# Shaping a nanobody against a tail completion protein

The target is a tail completion protein.

Target sequence: MAERWAQMTTDVIKGVAARIYEIMDGHATIYTGEVPQGYEPPCFFIEVLNAATELIVGRRYLETVNLNVSYFAPERDDGTVDHMNLEEIGERLRCALEYIHAAGNLTSGTDISSAEGDGAIHVAVTYAVHTLVPREEIPLMETLTQTPSVKEGG

Starting nanobody, numbered sequentially along its chain: QVQLQESGGGLVQAGGSLRLSCAASGRNVDKYNMGWFRQAPGKEREFVAAISWNGSTTKYVDSVKGRFTISRDNSKNTVYLEMNSLKPEDTAVYYCGAFIVANVSSNTGDLVDYWGQGTQVTVSS

Predicted complex (target, then binder):
């Protein structure tokens, strides 16, 4: 179903958010999707830049999510941008985003890079997950399954 | 892991008041944003109210603004929903949710990390 692919994107977003939460020890606000009015630093924005589905072979698909994490640091007392804090958090993000758990599955990040812009540090990363669309069962005979592969009924 | 337990539901007459509680347990529960959702029979679950982990920001669905107040007491790891001027339309199962991503709504309920079991609120006319 098309909703299954939207769930994969959500699972990646939650995995990224959990990693940010860990490196900040819970001391940051994390947003995704529509940006709320009046956000206050320190804060993070998770933006999905692209999501794609590619058939590899048979019922095996590659799901790719390209996303950006923007971090805004607290302003210095004089109102200037804290570039050292941006660089510090950017380095921690590049390391932290090498692996996330998406729906409980360890998922590696690739093409990780960062750049400062517009008073924030932006970290880009790509996650790819292979999925296998279940085969429709043939209503002839009950079959003996030697590998545990089960379509969730719920 | 975080576990959430709602309480305080029940039967009340229209115009009445109830206070819902959500007790949280587990690691780092004071660092989660918390919210209330409700599901009426035959309808999808909808967002009601949310409060940030440090209590600085609250958000409400328009239909409850001015009637409901969300608050939290991190010393007790408990979130409250004060419901006043209750209407029959408020009848639903109310769920507590814990989430890292701050901007959850009915359309983003999938971003809730942990759910409670729910508590029934019934408002009679």
């Amino acid at each position: 179903m098309a909703e299954r692919w939207a769930q994969m994107t959500t699972d990646v977003i939650k995995g990224v958010a959990a990693r940010i939460y860990e490196i900040m020890d819970g001391h940051a606000t994390i947003y995704t999707g529509e940006v709320p009015q009046g956000y206050e630093p320190p804060c993070f924005f998770i933006e999905v830049l692209n999501a794609a589905t590619e058939l590899i072979v048979g019922r095996r698909y590659l799901e790719t999510v390209n996303l950006n994490v923007s971090y805004f640091a607290p302003e210095r007392d004089d109102g200037t941008v804290d570039h050292m804090n941006l660089e510090e958090i950017g380095e921690r993000l590049r390391c932290a985003l090498e692996y996330i758990h998406a729906a409980g599955n360890l998922t590696s990040g690739t093409d990780i890079s960062s750049a400062e812009g517009d008073g924030a540090i932006h970290v880009a990363v790509t996650y790819a997950v292979h999925t296998l669309v279940p085969r429709e069962e043939i209503p002839l005979m009950e079959t003996l399954t030697q590998t545990p592969s089960v379509k969730e009924g719920g | 892991q975080v576990q959430l337990q709602e309480s305080g539901g029940g039967l009340v007459q229209a115009g009445g008041s109830l206070r819902l509680s959500c007790a949280a347990s587990g690691r780092n529960v004071d660092k989660y944003n918390m919210g209330w959702f409700r599901q009426a029979p035959g309808k999808e679950r909808e967002f009601v109210a949310a409060i940030s982990w440090n209590g600085s920001t609250t958000k409400y669905v328009d239909s409850v603004k001015g009637r409901f107040t969300i608050s939290r007491d991190n010393s007790k790891n408990t979130v409250y929903l004060e419901m006043n001027s209750l209407k029959p339309e408020d009848t639903a199962v109310y769920y507590c949710g814990a989430f890292i991503v701050a901007n959850v709504s009915s359309n983003t309920g999938d971003l809730v990390d942990y759910w409670g079991q729910g508590t029934q609120v019934t408002v009679s006319s």

All structures here are computed, so every effect on binding is a prediction rather than a measurement.

## CDR3 and the target helix

Step 1 introduces L111F/D113G into the nanobody's CDR3, and the modelled interface deteriorates sharply. In the starting design, L111 rests against T10 and K14 on a target helix, while D113 only grazes K14. The variant has no reliable bound pose, so its contacts cannot be read. The aromatic ring may fit poorly against the helix, or glycine may loosen the loop, but the two effects cannot be separated. The starting design remains the template, the best design so far and the one that receives the next mutations.

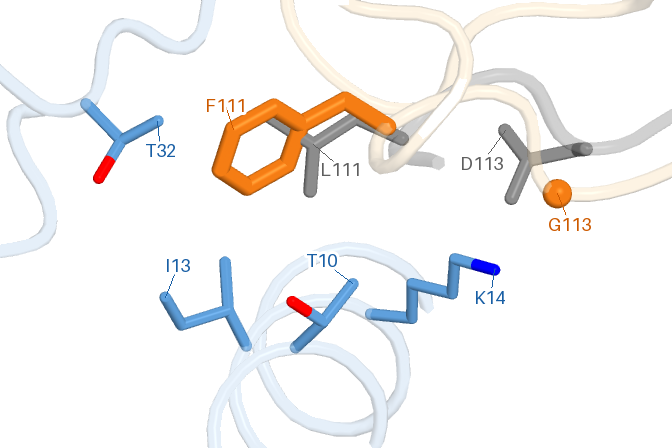
L111F/D113G near target T10, I13, K14 and T32, with old side chains in gray, new ones in orange and target residues in blue. Dashes in these pictures mark polar contacts in a single prediction; only those that persist from model to model count as bonds in the text.

## CDR1 and CDR2 around target Y21 and H27

In step 2, W53F in CDR2 leaves predicted binding about the same. The tryptophan lies against target H27, whereas the smaller phenylalanine only brushes target T29. Binder K31 also stops packing against H27. These contacts seem to contribute little in this template, which keeps W53.

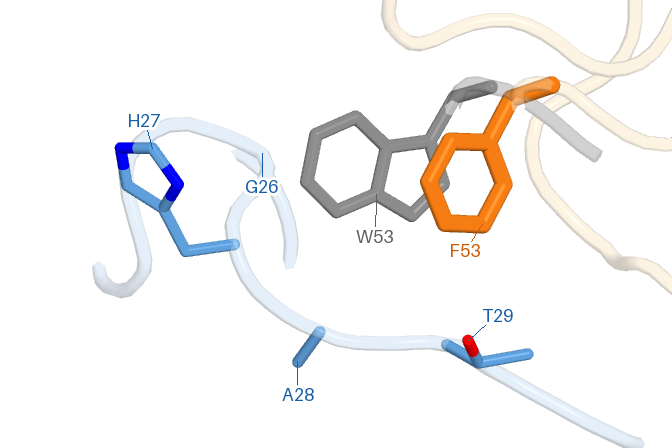
W53F beside target G26, H27, A28 and T29.

Step 3 makes Y32F in CDR1, with no appreciable change in the modelled interface. Without the hydroxyl, the ring goes from packing against target Y21 to light contact, while the backbone of binder K31 gains a hydrogen bond to Y21. The hydroxyl appears dispensable, and the template is unchanged.

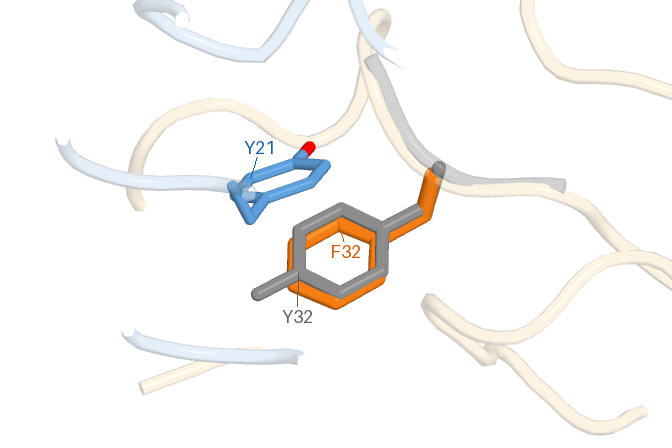
Y32F next to target Y21.

N28Y, in step 4, is expected neither to help nor to hurt. Binder N28 uses its backbone to hydrogen-bond to target Y21. The tyrosine instead hydrogen-bonds to target D25 and lies across D25 and G26. Binder K31 takes over the backbone bond to Y21 but loses its contacts with G26 and H27. Gains and losses plausibly cancel, and the mutation is not kept.

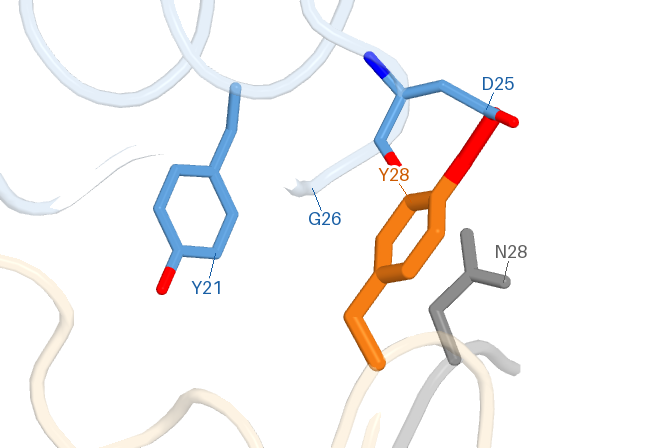
N28Y with target Y21, D25 and G26.

## Side chains along CDR3

Step 5 tests S105D, which is predicted to strengthen binding. Neither the serine nor the aspartate makes a persistent contact with the target in these models, so the contacts do not explain the gain. An effect on loop shape or overall charge is possible. S105D joins the template.

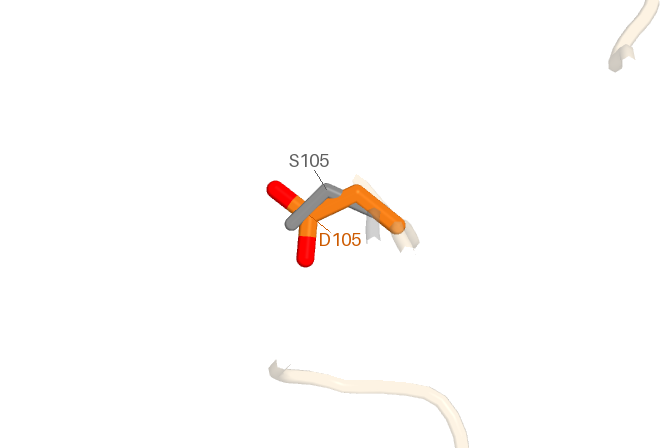
S105D, with no target residue near enough to be drawn.

With V112I in step 6, the nanobody is predicted to bind worse. Both residues hydrogen-bond to target K14 through the backbone, so the extra carbon adds no contact. Binder K31 loses its packing on target H27, but the same loss carries no evident cost in steps 2 and 4. The cause is unclear, and V112 stays.

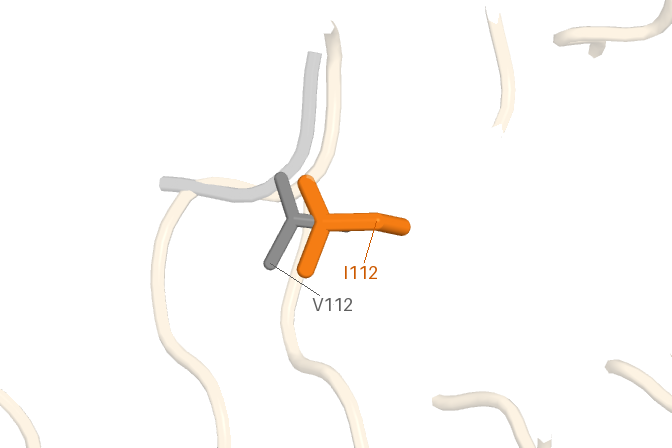
V112I, with no target residue in drawing range.

## The target strand from T29 to Y31 and its adjoining loops

Step 7 combines K31R/S52T/A102F/N103D across all three CDRs, and the modelled interface improves. Binder R31 keeps the lysine's packing on target Y21, G26 and H27 and its hydrogen bond to H27, though it loses the salt bridge and hydrogen bond to D25. In CDR2, T52 reaches target T29, where the serine had no lasting contact.

In CDR3, F102 retains the alanine's packing on target Y31 and its backbone pairing with I30, and extends that pairing to T32. D103 rests against T32, giving up the asparagine's contact with Y31 and its hydrogen bonds to the T32 and E34 backbone.

Unmutated residues respond too. Binder W53 gains packing on target A28 and T29, and T57 gains a hydrogen bond to target Y31. Meanwhile, binder N28 and Y32 ease away from Y21, and I100 from A17. The nanobody seems to lean more on the strand and less on the helix. No single mutation can be credited, and all four enter the template.

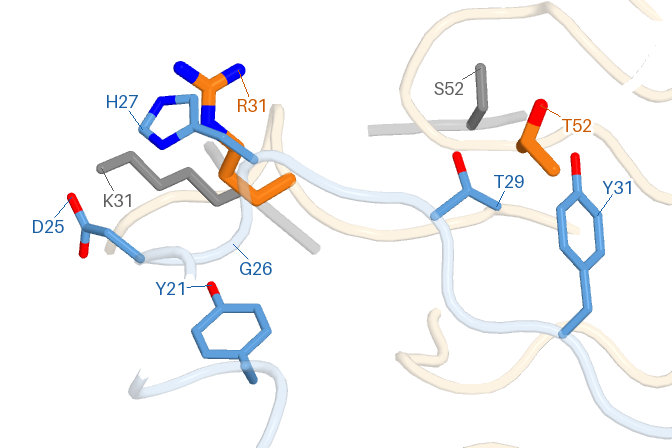
K31R/S52T among target Y21, D25, G26, H27, T29 and Y31.

Step 8 reverses two of these with F102A/D103N and is predicted to weaken binding. The asparagine's earlier contacts return, as do those of binder N28, Y32 and I100 with the helix. However, position 102 no longer pairs with the target T32 backbone, and binder T52 and W53 lose their packing along A28 and T29. This suggests that F102 and D103, as a pair, support the closer fit to the strand, and that this fit is worth more than the recovered contacts. The template retains both.

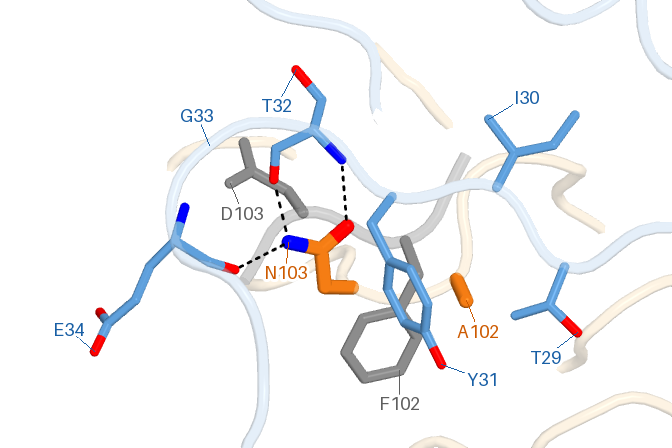
F102A/D103N along the target stretch from T29 to E34.

In step 9, T57A/I100W is expected to hurt substantially. Binder T57 both packs against and hydrogen-bonds to target Y31, and alanine does neither. W100 spreads over target A17, A18 and Y21, where isoleucine packs only on Y21, and binder V101 gains contact with I30. A broader footprint is therefore no guarantee of a better design. The lost hold on Y31, crowding by tryptophan, or both could be responsible, and the pair is discarded.

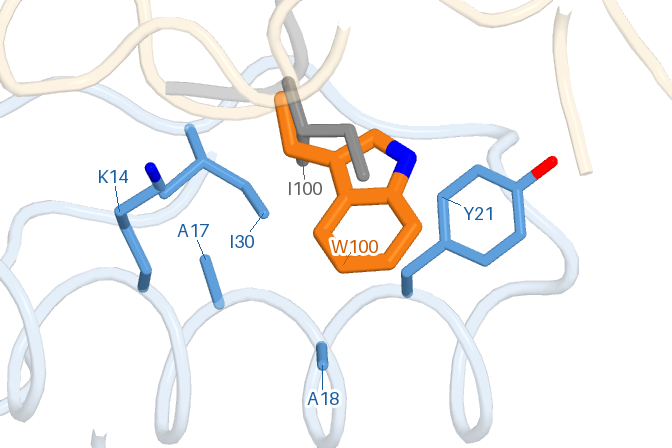
I100W facing target K14, A17, A18, Y21 and I30.

Step 10 places F102L/V104A/D105G/L111R in CDR3, and the variant is predicted to bind much worse. L102 preserves the phenylalanine's backbone pairing and its contact with target Y31. A104 still pairs with the T32 backbone and touches P36, but lacks the valine's reach to Y31 and E34. In the current template, D105 lies against target G33 and E34 and hydrogen-bonds to the E34 backbone, despite the nearby like charge. Glycine loses all of this.

R111 leaves the leucine's place on target T10 and K14 for T32. In CDR2, the packing on T29 and the hydrogen bond to Y31 disappear, although W53 gains a hydrogen bond to the A28 backbone and CDR3's V101 meets I30. Backbone pairing alone seems insufficient when so much side-chain contact is lost. None of the four mutations is kept.

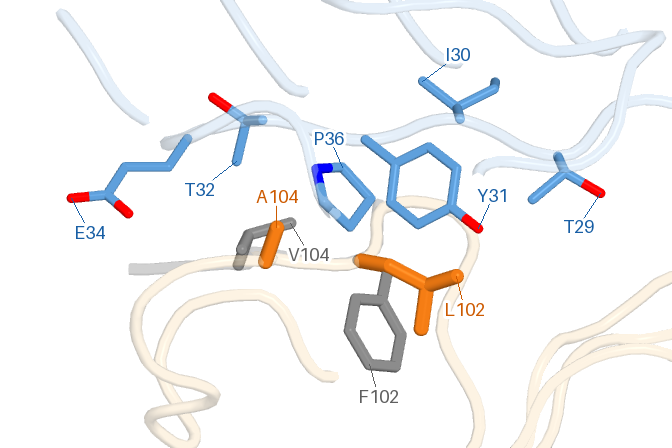
F102L/V104A against target T29, I30, Y31, T32, E34 and P36.

## CDR2 and target Y31

T57W/D103Q, in step 11, leaves the modelled interface about as good as before. The tryptophan gives up the threonine's hydrogen bond to target Y31, but covers Y31 and P36 and hydrogen-bonds to the Q37 backbone. Q103 rests on T32 as the aspartate does, suggesting that a negative charge is not essential there. Binder W53 and V101 gain contacts with target A28 and I30, while T52 loses T29 and D105 loses its hydrogen bond to E34. With no net gain, the template stands.

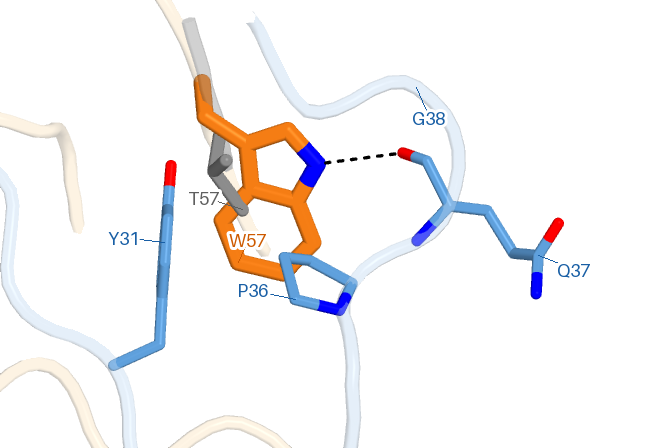
T57W beside target Y31, P36, Q37 and G38.

Step 12 makes T57S alone, which is predicted to weaken binding. Serine keeps the hydrogen bond to target Y31 but, lacking threonine's methyl group, no longer packs against that residue. Packing thus appears to matter at position 57: the serine and alanine variants lose it and fare worse in the models, while the tryptophan variant keeps it and holds level. T57 remains.

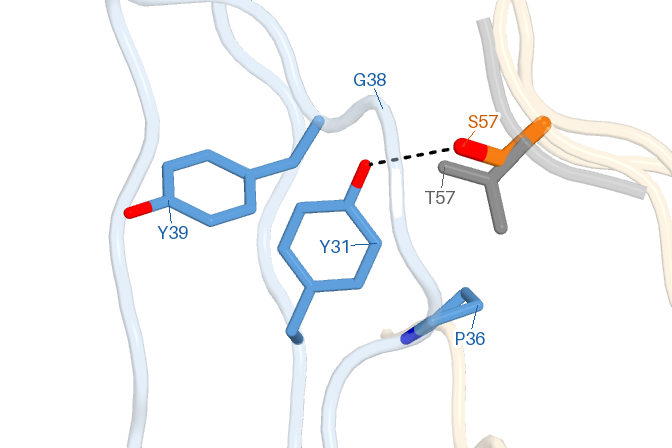
T57S near target Y31, P36, G38 and Y39.

## CDR3 between the helix and the strand

Step 13 isolates L111R, and the modelled interface deteriorates. Leucine packs against target T10 and K14, whereas arginine only skims T10, I13, K14 and T32. A compact nonpolar side chain probably suits this surface better than a long, flexible one that brings positive charge near a lysine. This mutation may account for part of the loss in step 10. The template keeps L111.

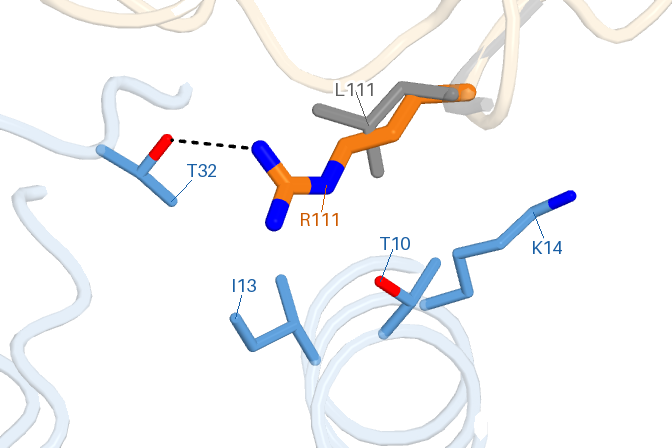
L111R among target T10, I13, K14 and T32.

In step 14, V101E/F102P/D103I/D113N is expected to hurt severely. In the template, V101 packs on target I13 and T32, F102 pairs with the I30 and T32 backbone, D103 rests on T32, and D113 grazes K14. No dependable pose emerges for the variant. Glutamate would put a charge against nonpolar I13, and proline lacks the backbone NH that strand pairing uses. Either is a plausible cause, though neither is tested alone. The template is unchanged.

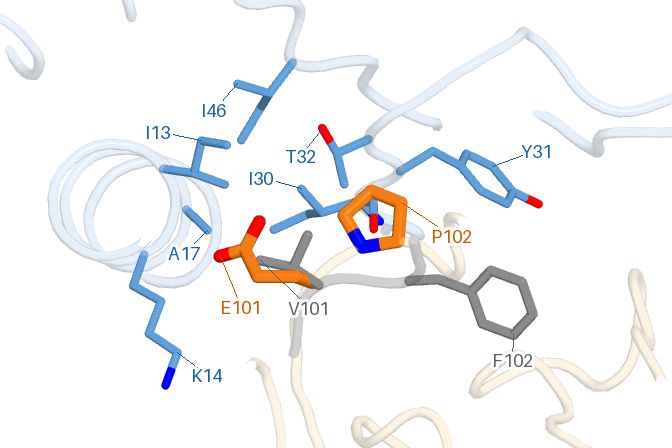
V101E/F102P laid onto the template's pose, near target I13, K14, A17, I30, Y31, T32 and I46.

Step 15 pairs Y32L in CDR1 with V104T in CDR3, and the nanobody is predicted to bind better. Binder L32 touches target Y21 only lightly, as the tyrosine does in this template. T104 has nearly the shape of valine and keeps its packing on target Y31 and P36 and its backbone pairing with T32. In place of packing on E34, its hydroxyl allows hydrogen bonds to the T32 and E34 backbone. These make V104T the likelier contributor, although the mutations are not separated. Both are kept.

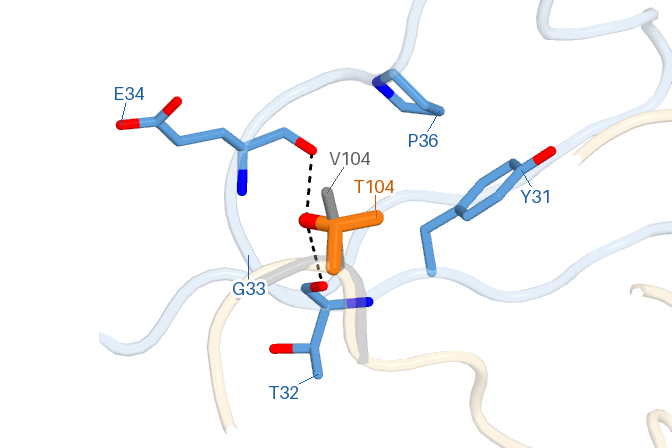
V104T with target Y31, T32, G33, E34 and P36.

## The complete interface

The design from step 15 is the best overall. It carries K31R/Y32L/S52T/A102F/N103D/V104T/S105D, has a confidently modelled interface, and is predicted to bind far better than the starting nanobody.

Final sequence: QVQLQESGGGLVQAGGSLRLSCAASGRNVDRLNMGWFRQAPGKEREFVAAITWNGSTTKYVDSVKGRFTISRDNSKNTVYLEMNSLKPEDTAVYYCGAFIVFDTDSNTGDLVDYWGQGTQVTVSS

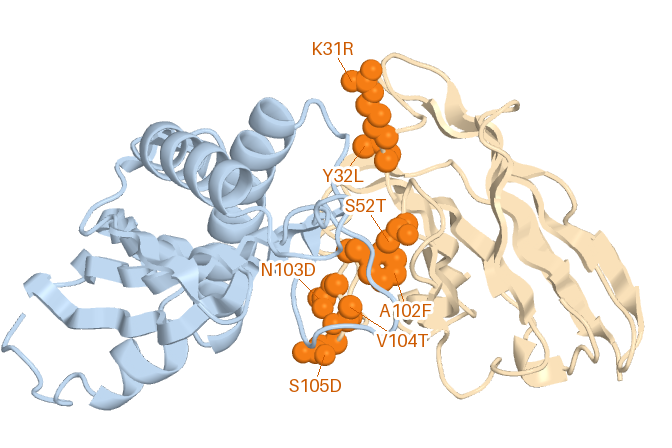
The final complex, with the target in pale blue, the nanobody in pale orange and side chains that differ from the start as orange spheres.

The predictions favor a binder whose CDR3 pairs, backbone to backbone, with target I30 and T32 through positions 102 and 104. The best version has F102 against target Y31, D103 on T32, and a small, branched hydrogen-bonding side chain, threonine, at 104. Aspartate is preferred to serine at 105, beside target G33 and E34. From CDR2, position 57 needs enough bulk to pack on Y31, while T52 and W53 cover T29.

Along the target helix, the models favor aliphatic side chains: I100 on A17 and Y21, V101 on I13, and L111 on T10 and K14. The backbone of binder D110 and V112 also hydrogen-bonds to K14. In CDR1, R31 lies over target Y21 and D25 to H27 and forms a salt bridge with D25 in the final model, while positions 28 and 32 appear tolerant.

The clearest mutations to avoid are T57S, L111R and V112I. Tryptophan at 100, a charge at 101, proline at 102, phenylalanine at 111 and trimmed side chains at 104 and 105 are also suspect, though each appears only alongside other mutations.